Client: The target is a tetrapyrrole methylase domain-containing protein, with the sequence: MASGFNGQSFAFNGYLPVKNDERAKKLRQLESRAWNEDQTQLFIEAPYRNAKMLETIIRVCKKNTMLCIACGITCQDEFIQTQTVEAWKNFDAERIQKIPAIFLLFKQQ

The starting nanobody, numbered sequentially along its chain, is: QLQLVESGGGLVQAGGSMRLSCAASRNVNGYQMGWHRQAPGKQRELVAKILLQLTEYADSVKGRFTISRDNTKNTVYLQMNSLKVEDTAVYYCAAFNFFRLKSYWGQGTQVTVSS

Computed backbone of the complex, before any changes:
């Protein structure tokens, strides 16, 4: 059984829109699918854009939605953390800014 | 250049079990890894995929097949239990790099399930 994720379904959505309004709309759509379809929504972000993506997620997603951020997997700077959107408010996003990241949104388990 | 080599296929009786292995030529922890299969005369279909600890299975194999990986050996496995004649196919290992949007495929290994 997968730790911290829904292990039954996931979908890859590529990069999200760069414009703030479009990104927010897309995030709400992905969150809705994550809850309604019980399907983890996967998307990626480029170096130095991760903090802005996290900021947008915190602003527009429900506090109980789960978010995993994974970057630098198997590298010296590996970071993988899963917690509620609410808990991410206390995170220093500079820790993940230098390398590409995978974001996974899914419903509370 | 990522290379994938499947092994473990062969002949097995219905109801039996078999484990396929896919050895990657380099670290694939950040890739989506998967198993696909192609029966004679049919289109290739997804069997199972894994990313980090997240897994997904085709409906036809749920409860019978388990995908797993050993990141220290750069190897992905498909444990196939309760095999049916319908599972007869060439099984391919696949890797997907999200940041390059590029897929890599192995050469395949034949699985034949006899009644």

Consultant: All structures and outcomes here are computed predictions, with no experiment behind them.

Client: In the first round, can the binder's Gln32→Phe variant out-bind the starting design in the predictions?

Consultant: No, it is predicted to fall short. Gln32, in CDR1, only grazes the target's Phe10. A second aromatic ring might seem a natural partner, but the variant has no reliable modelled pose, so contacts cannot explain the loss.

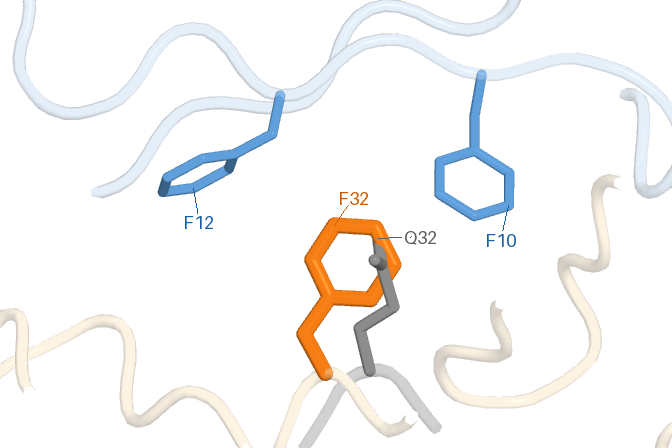
Gln32→Phe is shown with target Phe10 and Phe12, the old side chain in gray, the new one in orange and target residues in blue. The close-ups each come from a single predicted structure, whose polar contacts are dashed; the text follows the consensus of the predictions, so the two can differ.

Client: Describe the change in predicted affinity from Glu56→His.

Consultant: Predicted affinity falls. Glu56, in CDR2, rests against the target's Ser9 and Phe10 and hydrogen-bonds to the backbone of Phe10. With histidine, the binder cannot be placed confidently. Perhaps the ring cannot reproduce the bond that the flexible glutamate makes.

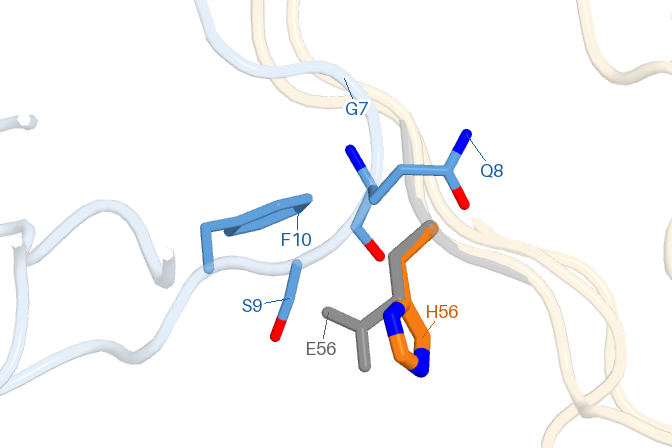
Glu56→His is overlaid on the earlier design's pose, with target Gly7, Gln8, Ser9 and Phe10.

Client: Would Gln53→Tyr be expected to bind less well than the best design so far?

Consultant: No, comparable binding is predicted. Gln53, in CDR2, brushes the target's Ser3 and Phe5, while tyrosine brushes Gln8, Thr82 and Phe106. Neither engages firmly, which may be why the swap matters little. Glutamine stays.

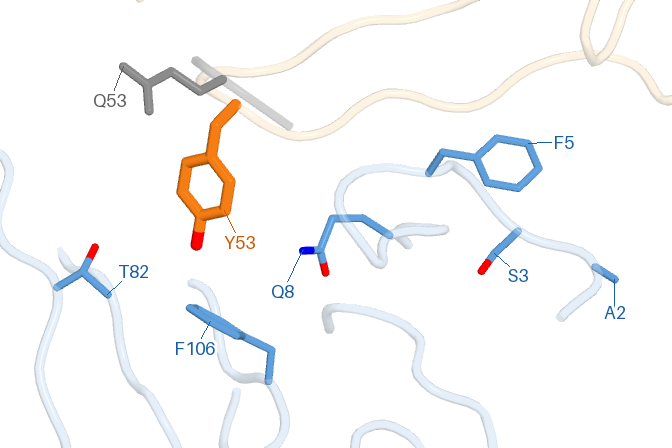
Gln53→Tyr is shown with target Ser3, Phe5, Gln8, Thr82 and Phe106.

Client: With Phe99→Leu, is the binder predicted to become less sticky toward the target?

Consultant: Yes, it is modelled as less sticky. Phe99, in CDR3, lies on a nonpolar patch formed by the target's Ile44, Pro100, Ala101 and Ile102. Leucine is hydrophobic too, but smaller and without a flat face. It may cover the patch less well, though there is no dependable pose to confirm that.

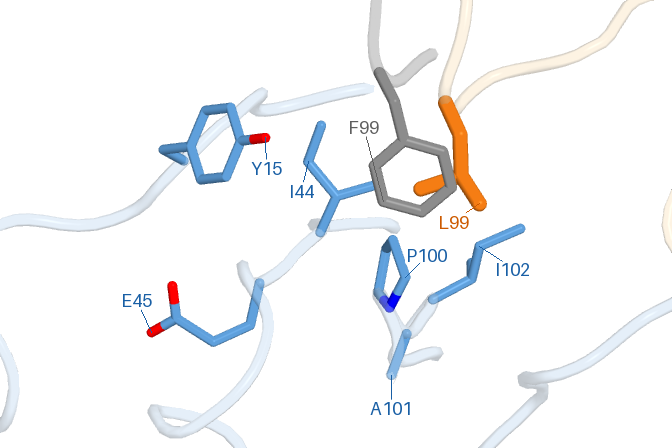
Phe99→Leu is shown with target Ile44, Pro100, Ala101 and Ile102.

Client: Is Leu54→Met expected to out-bind the best design so far?

Consultant: No, the prediction is a tie. Leu54, in CDR2, contacts the target's Phe5, Asn6, Phe10 and Thr40. Methionine gives up Asn6 and reaches Leu42 and Leu104. This largely hydrophobic site seems to accept either side chain, with no net reward for longer reach, so leucine stays.

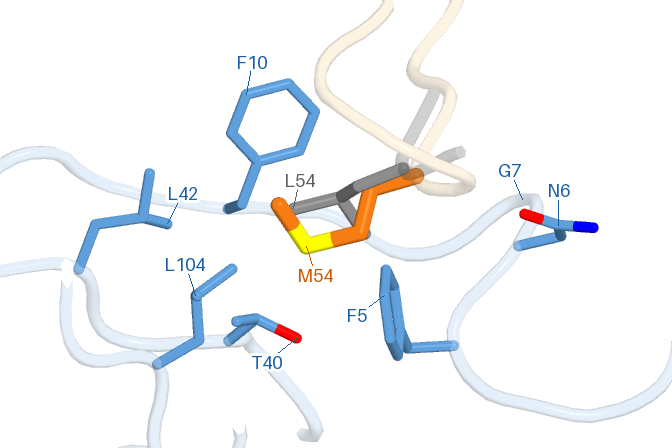
Leu54→Met is shown with target Phe5, Asn6, Phe10, Thr40, Leu42 and Leu104.

Client: How does predicted affinity change with Phe99→Ile?

Consultant: It falls. The ring that covers the target's Ile44 and Pro100 through Ile102 is gone, and no trustworthy pose emerges. Taken with leucine, this suggests that hydrophobicity alone is not enough here.

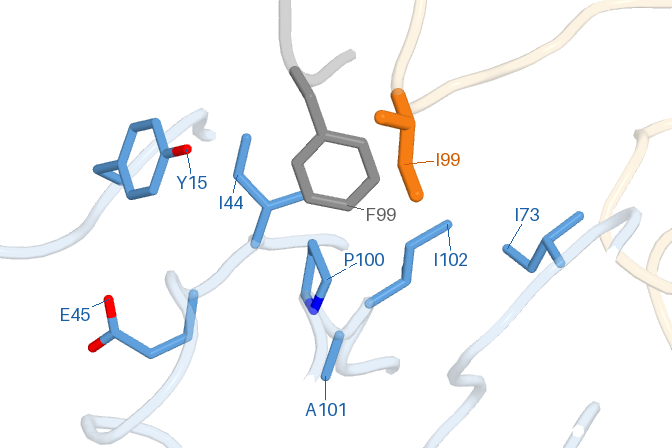
Phe99→Ile is shown with target Ile44, Pro100, Ala101 and Ile102.

Client: Is weaker binding predicted for Phe98→Tyr?

Consultant: No, similar binding is expected. Phe98, in CDR3, sits against the target's Phe12, Leu42 and Ile102, and tyrosine holds the first two but loses Ile102. The shared ring probably does most of the work, with the hydroxyl adding no evident benefit. Phenylalanine stays.

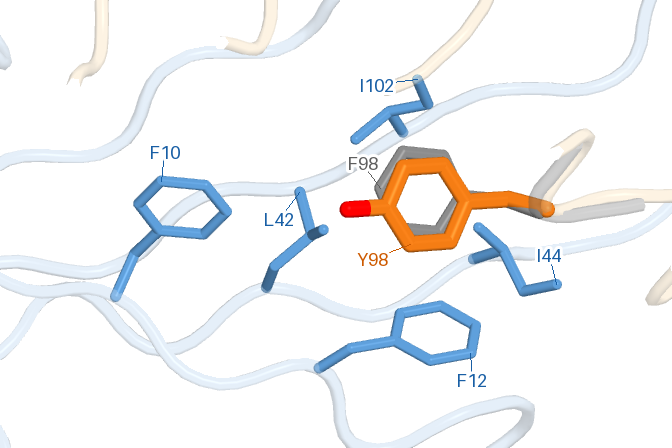
Phe98→Tyr is shown with target Phe12, Leu42 and Ile102.

Client: Is Leu101→Gln modelled as making the binder less sticky?

Consultant: No, it is predicted to become far stickier. This CDR3 position leans on the target's Phe12 both before and after, while the binder's Asn29 loses its contact with target Ile73. Those contacts do not explain so large a gain. A polar amide might suit a partly exposed position better than leucine, but that is conjecture. This becomes the best design so far, and Gln101 is carried forward.

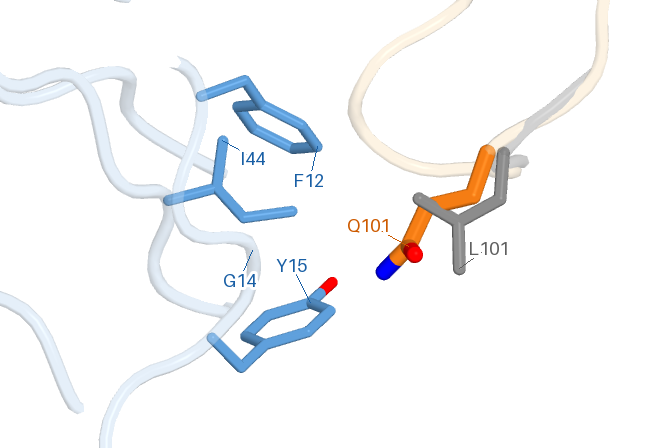
Leu101→Gln is shown with target Phe12, Gly14, Tyr15 and Ile44.

Client: Can adding Phe99→Tyr improve on that design?

Consultant: No, its predicted binding falls short. Tyrosine still meets the target's Ile44 and Pro100, but trades packing against Ala101 and Ile102 for a hydrogen bond to the Ala101 backbone. The binder's Glu56 also picks up target Gln8. Apparently these additions do not repay the lost nonpolar contact.

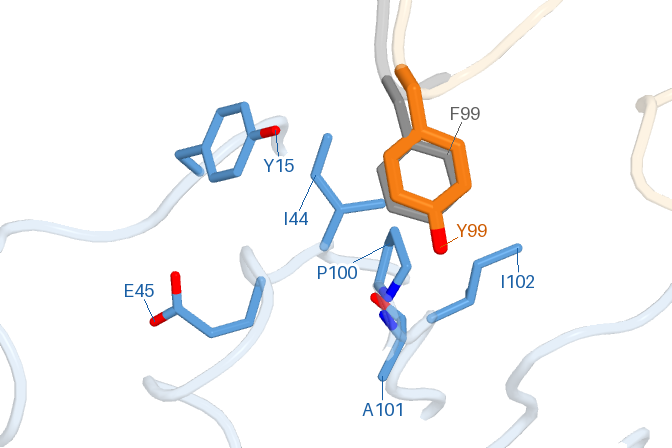
Phe99→Tyr is shown with target Ile44, Pro100, Ala101 and Ile102.

Client: Describe what Gly30→Asp does to predicted affinity.

Consultant: Predicted affinity drops. Gly30, in CDR1, scarcely reaches the target's Ile73 and Ile102. Aspartate presses against Ile73 and Thr74, while the binder's Leu54 loses target Thr40. One plausible cost is stripping water from a charged group beside a nonpolar isoleucine.

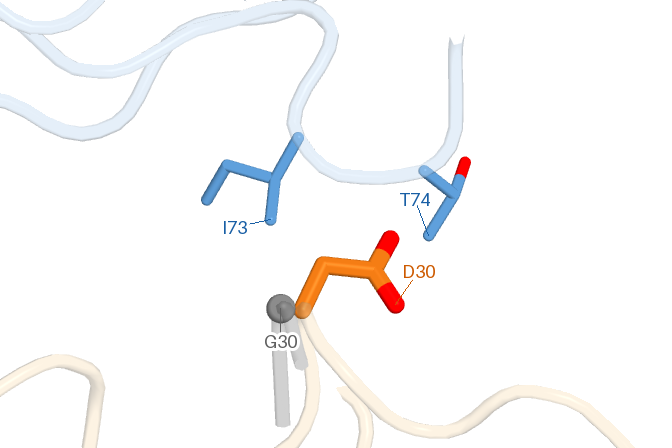
Gly30→Asp is shown with target Ile73 and Thr74.

Client: Would Phe99→Trp be expected to bind less well than the best design so far?

Consultant: Yes, weaker binding is predicted. Tryptophan touches the same target residues as phenylalanine, namely Ile44, Pro100, Ala101 and Ile102, so the contacts leave the loss unexplained. The larger ring system may simply fit less comfortably.

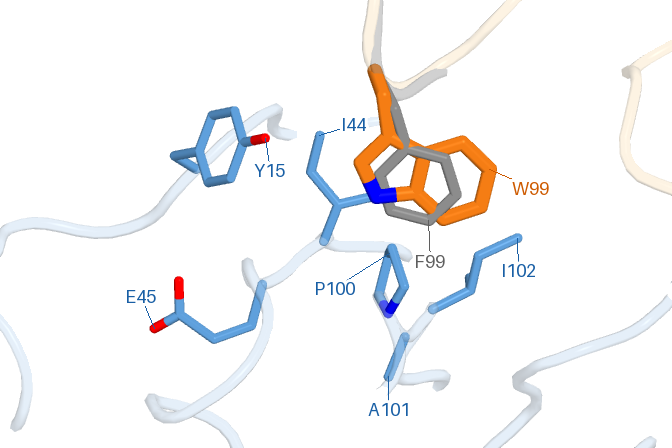
Phe99→Trp is shown with target Ile44, Pro100, Ala101 and Ile102.

Client: With Leu54→Asn, is the binder expected to lose stickiness?

Consultant: Yes, it is predicted to be far less sticky. In the best design so far, Leu54 nestles against the target's Gln8, Phe10 and Thr40. Asparagine merely skims target Leu104, and the pose shifts. The binder's Lys49 loses its packing and backbone hydrogen bond with target Phe10, and its Leu51 leaves target Leu42. New contacts form, from binder Leu52 to target Ala70 and Ile80 and from binder Glu56 to the target's Ser9 backbone, but seem not to compensate. Since methionine is tolerated, a hydrophobic side chain here probably anchors CDR2.

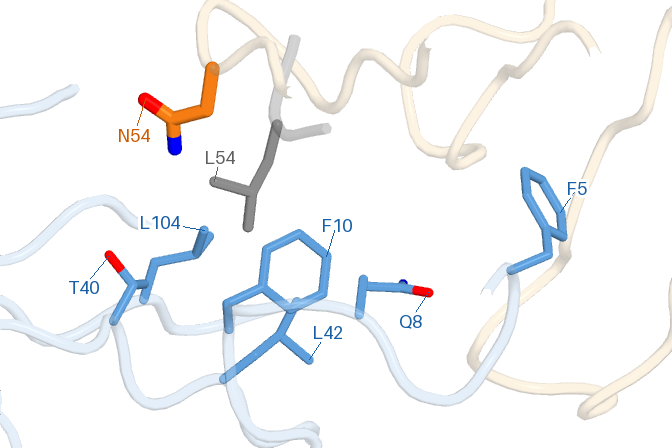
Leu54→Asn is shown with target Gln8, Phe10, Thr40, Leu42 and Leu104.

Client: Is Lys49→Arg expected to out-bind the best design so far?

Consultant: No, they tie in the predictions. At this CDR2 position, both long, positively charged side chains lie against the target's Phe10 and hydrogen-bond to its backbone, so they appear to do the same job. The binder's Glu56 loses its own bond to that backbone, without an evident net cost. Lysine stays.

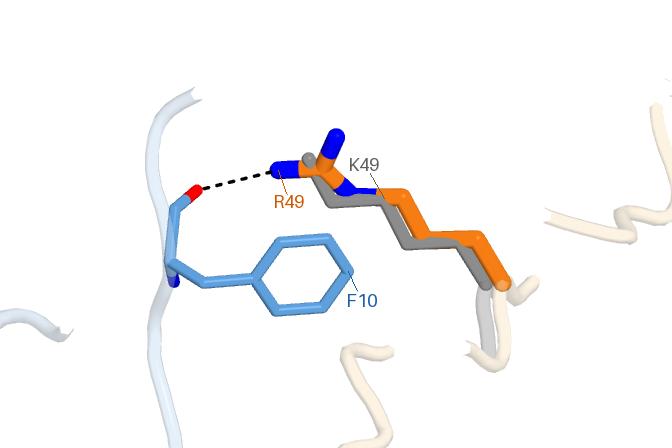
Lys49→Arg is shown with target Phe10.

Client: What happens to predicted affinity with Leu51→Phe?

Consultant: It rises. Leu51, in CDR2, contacts the target's Phe10 and Leu42. Phenylalanine keeps both and extends to Ile73, Ile102 and Leu104, and the binder's Glu56 gains a hydrogen bond to target Ser9. The ring seems to fill hydrophobic space that leucine leaves empty. Phe51 joins Gln101 in the best design so far.

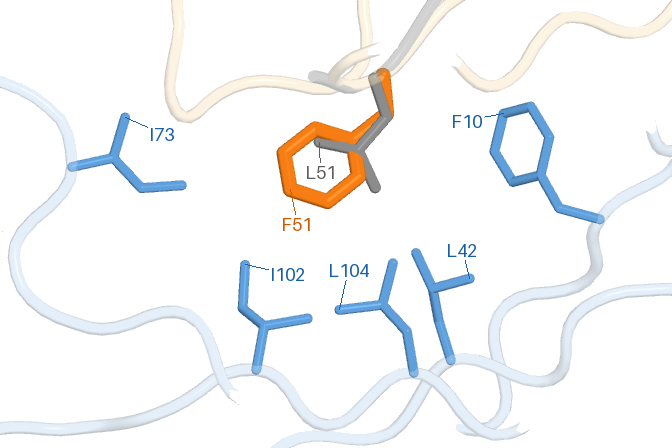
Leu51→Phe is shown with target Phe10, Leu42, Ile73, Ile102 and Leu104.

Client: Would Gln32→Trp be expected to weaken that design's binding?

Consultant: Yes, weaker binding is predicted. By now Gln32 rests against the target's Phe10, and tryptophan does likewise without finding another partner. The contacts give no clear cause, but the earlier loss with phenylalanine also suggests that bulky aromatics suit this position poorly.

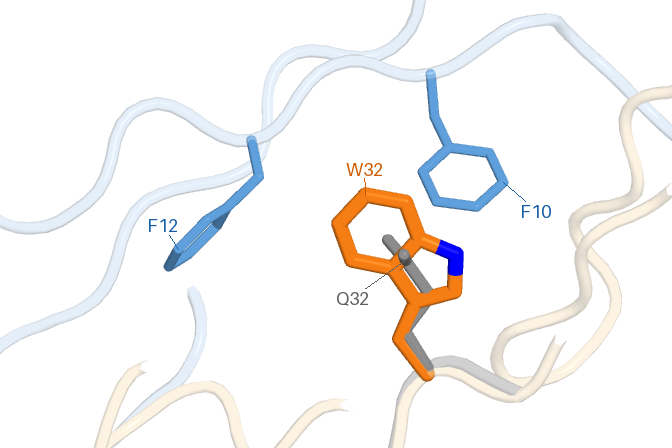
Gln32→Trp is shown with target Phe10 and Phe12.

Client: Is the binder predicted to be less sticky with Asn27→Gln?

Consultant: No, it is modelled as about equally sticky. Asn27, in CDR1, touches the target's Thr74, and the longer glutamine adds a hydrogen bond to it. Such a bond may only replace one with water, yielding little. Asparagine stays.

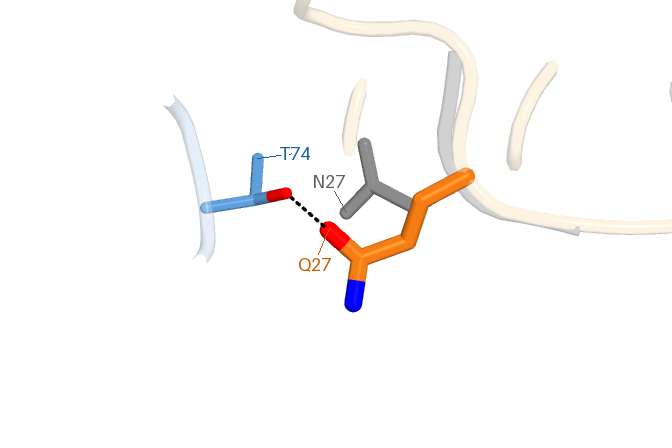
Asn27→Gln is shown with target Thr74.

Client: Is Phe99→Glu expected to out-bind the best design so far?

Consultant: No, it is predicted to fall far short. Glutamate retains only the target's Pro100, giving up Ile44, Ala101 and Ile102. It likely pays twice, by losing the ring's packing and by bringing a charge to a nonpolar surface.

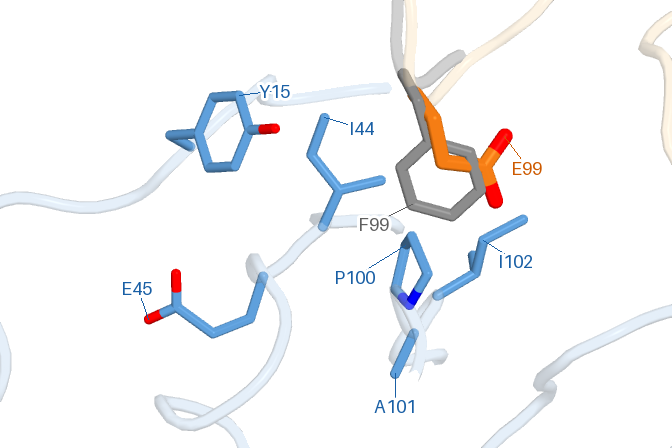
Phe99→Glu is shown with target Ile44, Pro100, Ala101 and Ile102.

Client: Describe the change in predicted affinity from Leu54→Ile.

Consultant: Predicted affinity holds steady. Isoleucine keeps the target's Phe10 and Thr40 and exchanges Gln8 for Phe5. As with methionine, hydrophobic character seems to matter more here than exact shape. Leucine stays.

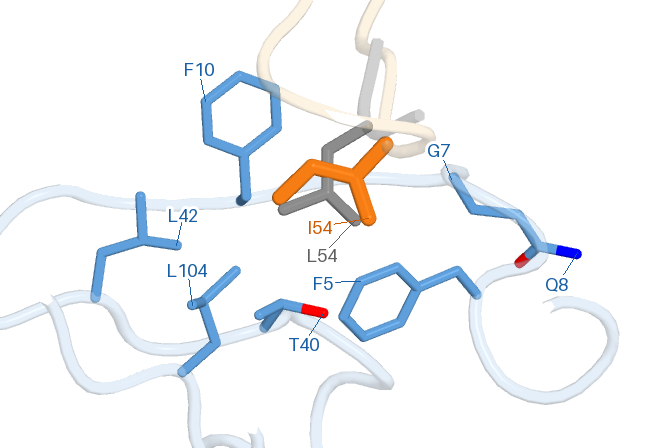
Leu54→Ile is shown with target Phe5, Gln8, Phe10 and Thr40.

Client: Which design is best overall?

Consultant: The Leu51→Phe/Leu101→Gln variant, which has a confidently modelled interface and is predicted to bind far better than the start. Its sequence is: QLQLVESGGGLVQAGGSMRLSCAASRNVNGYQMGWHRQAPGKQRELVAKIFLQLTEYADSVKGRFTISRDNTKNTVYLQMNSLKVEDTAVYYCAAFNFFRQKSYWGQGTQVTVSS

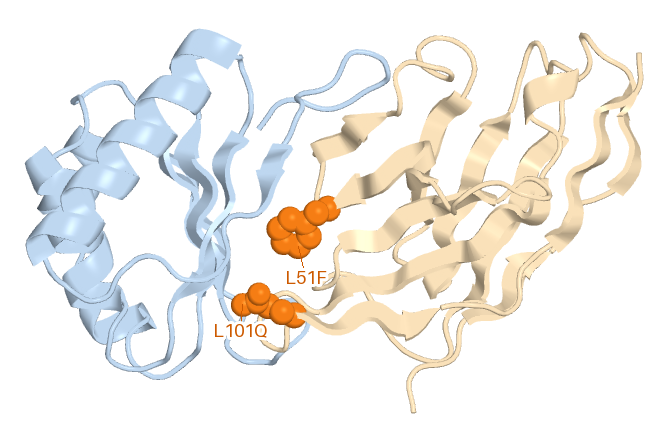
The whole final complex is shown with the target in pale blue, the binder in pale orange and the Leu51→Phe/Leu101→Gln side chains as orange spheres.

Client: So what does this target want from a binder?

Consultant: The predictions favor well-fitted hydrophobic cover for its strands. From CDR2, Phe51 spans the target's Phe10, Leu42, Ile102 and Leu104, plus Ile73 in a loop, and does better than leucine. Binder position 54, against target Phe10 and Thr40, accepts leucine, isoleucine or methionine. From CDR3, Phe96 and Phe98 cover target Phe12, with tyrosine tolerated at 98. Position 99 is more exacting: on the target's Ile44 and Pro100 through Ile102, phenylalanine beats every replacement tried.

Around that core, the predictions favor polar side chains on the binder. Glutamine is much preferred to leucine at 101, for reasons that remain unclear. Glu56 hydrogen-bonds to target Ser9 and the Phe10 backbone, and either lysine or arginine serves at 49.

On the binder, they argue most strongly against asparagine at 54 and glutamate at 99, which put polar groups in place of hydrophobic anchors. They also disfavor aspartate at 30, bulky aromatics at 32 and histidine at 56. An added hydrogen bond, as at 27 or 99, is not in itself enough to raise predicted affinity.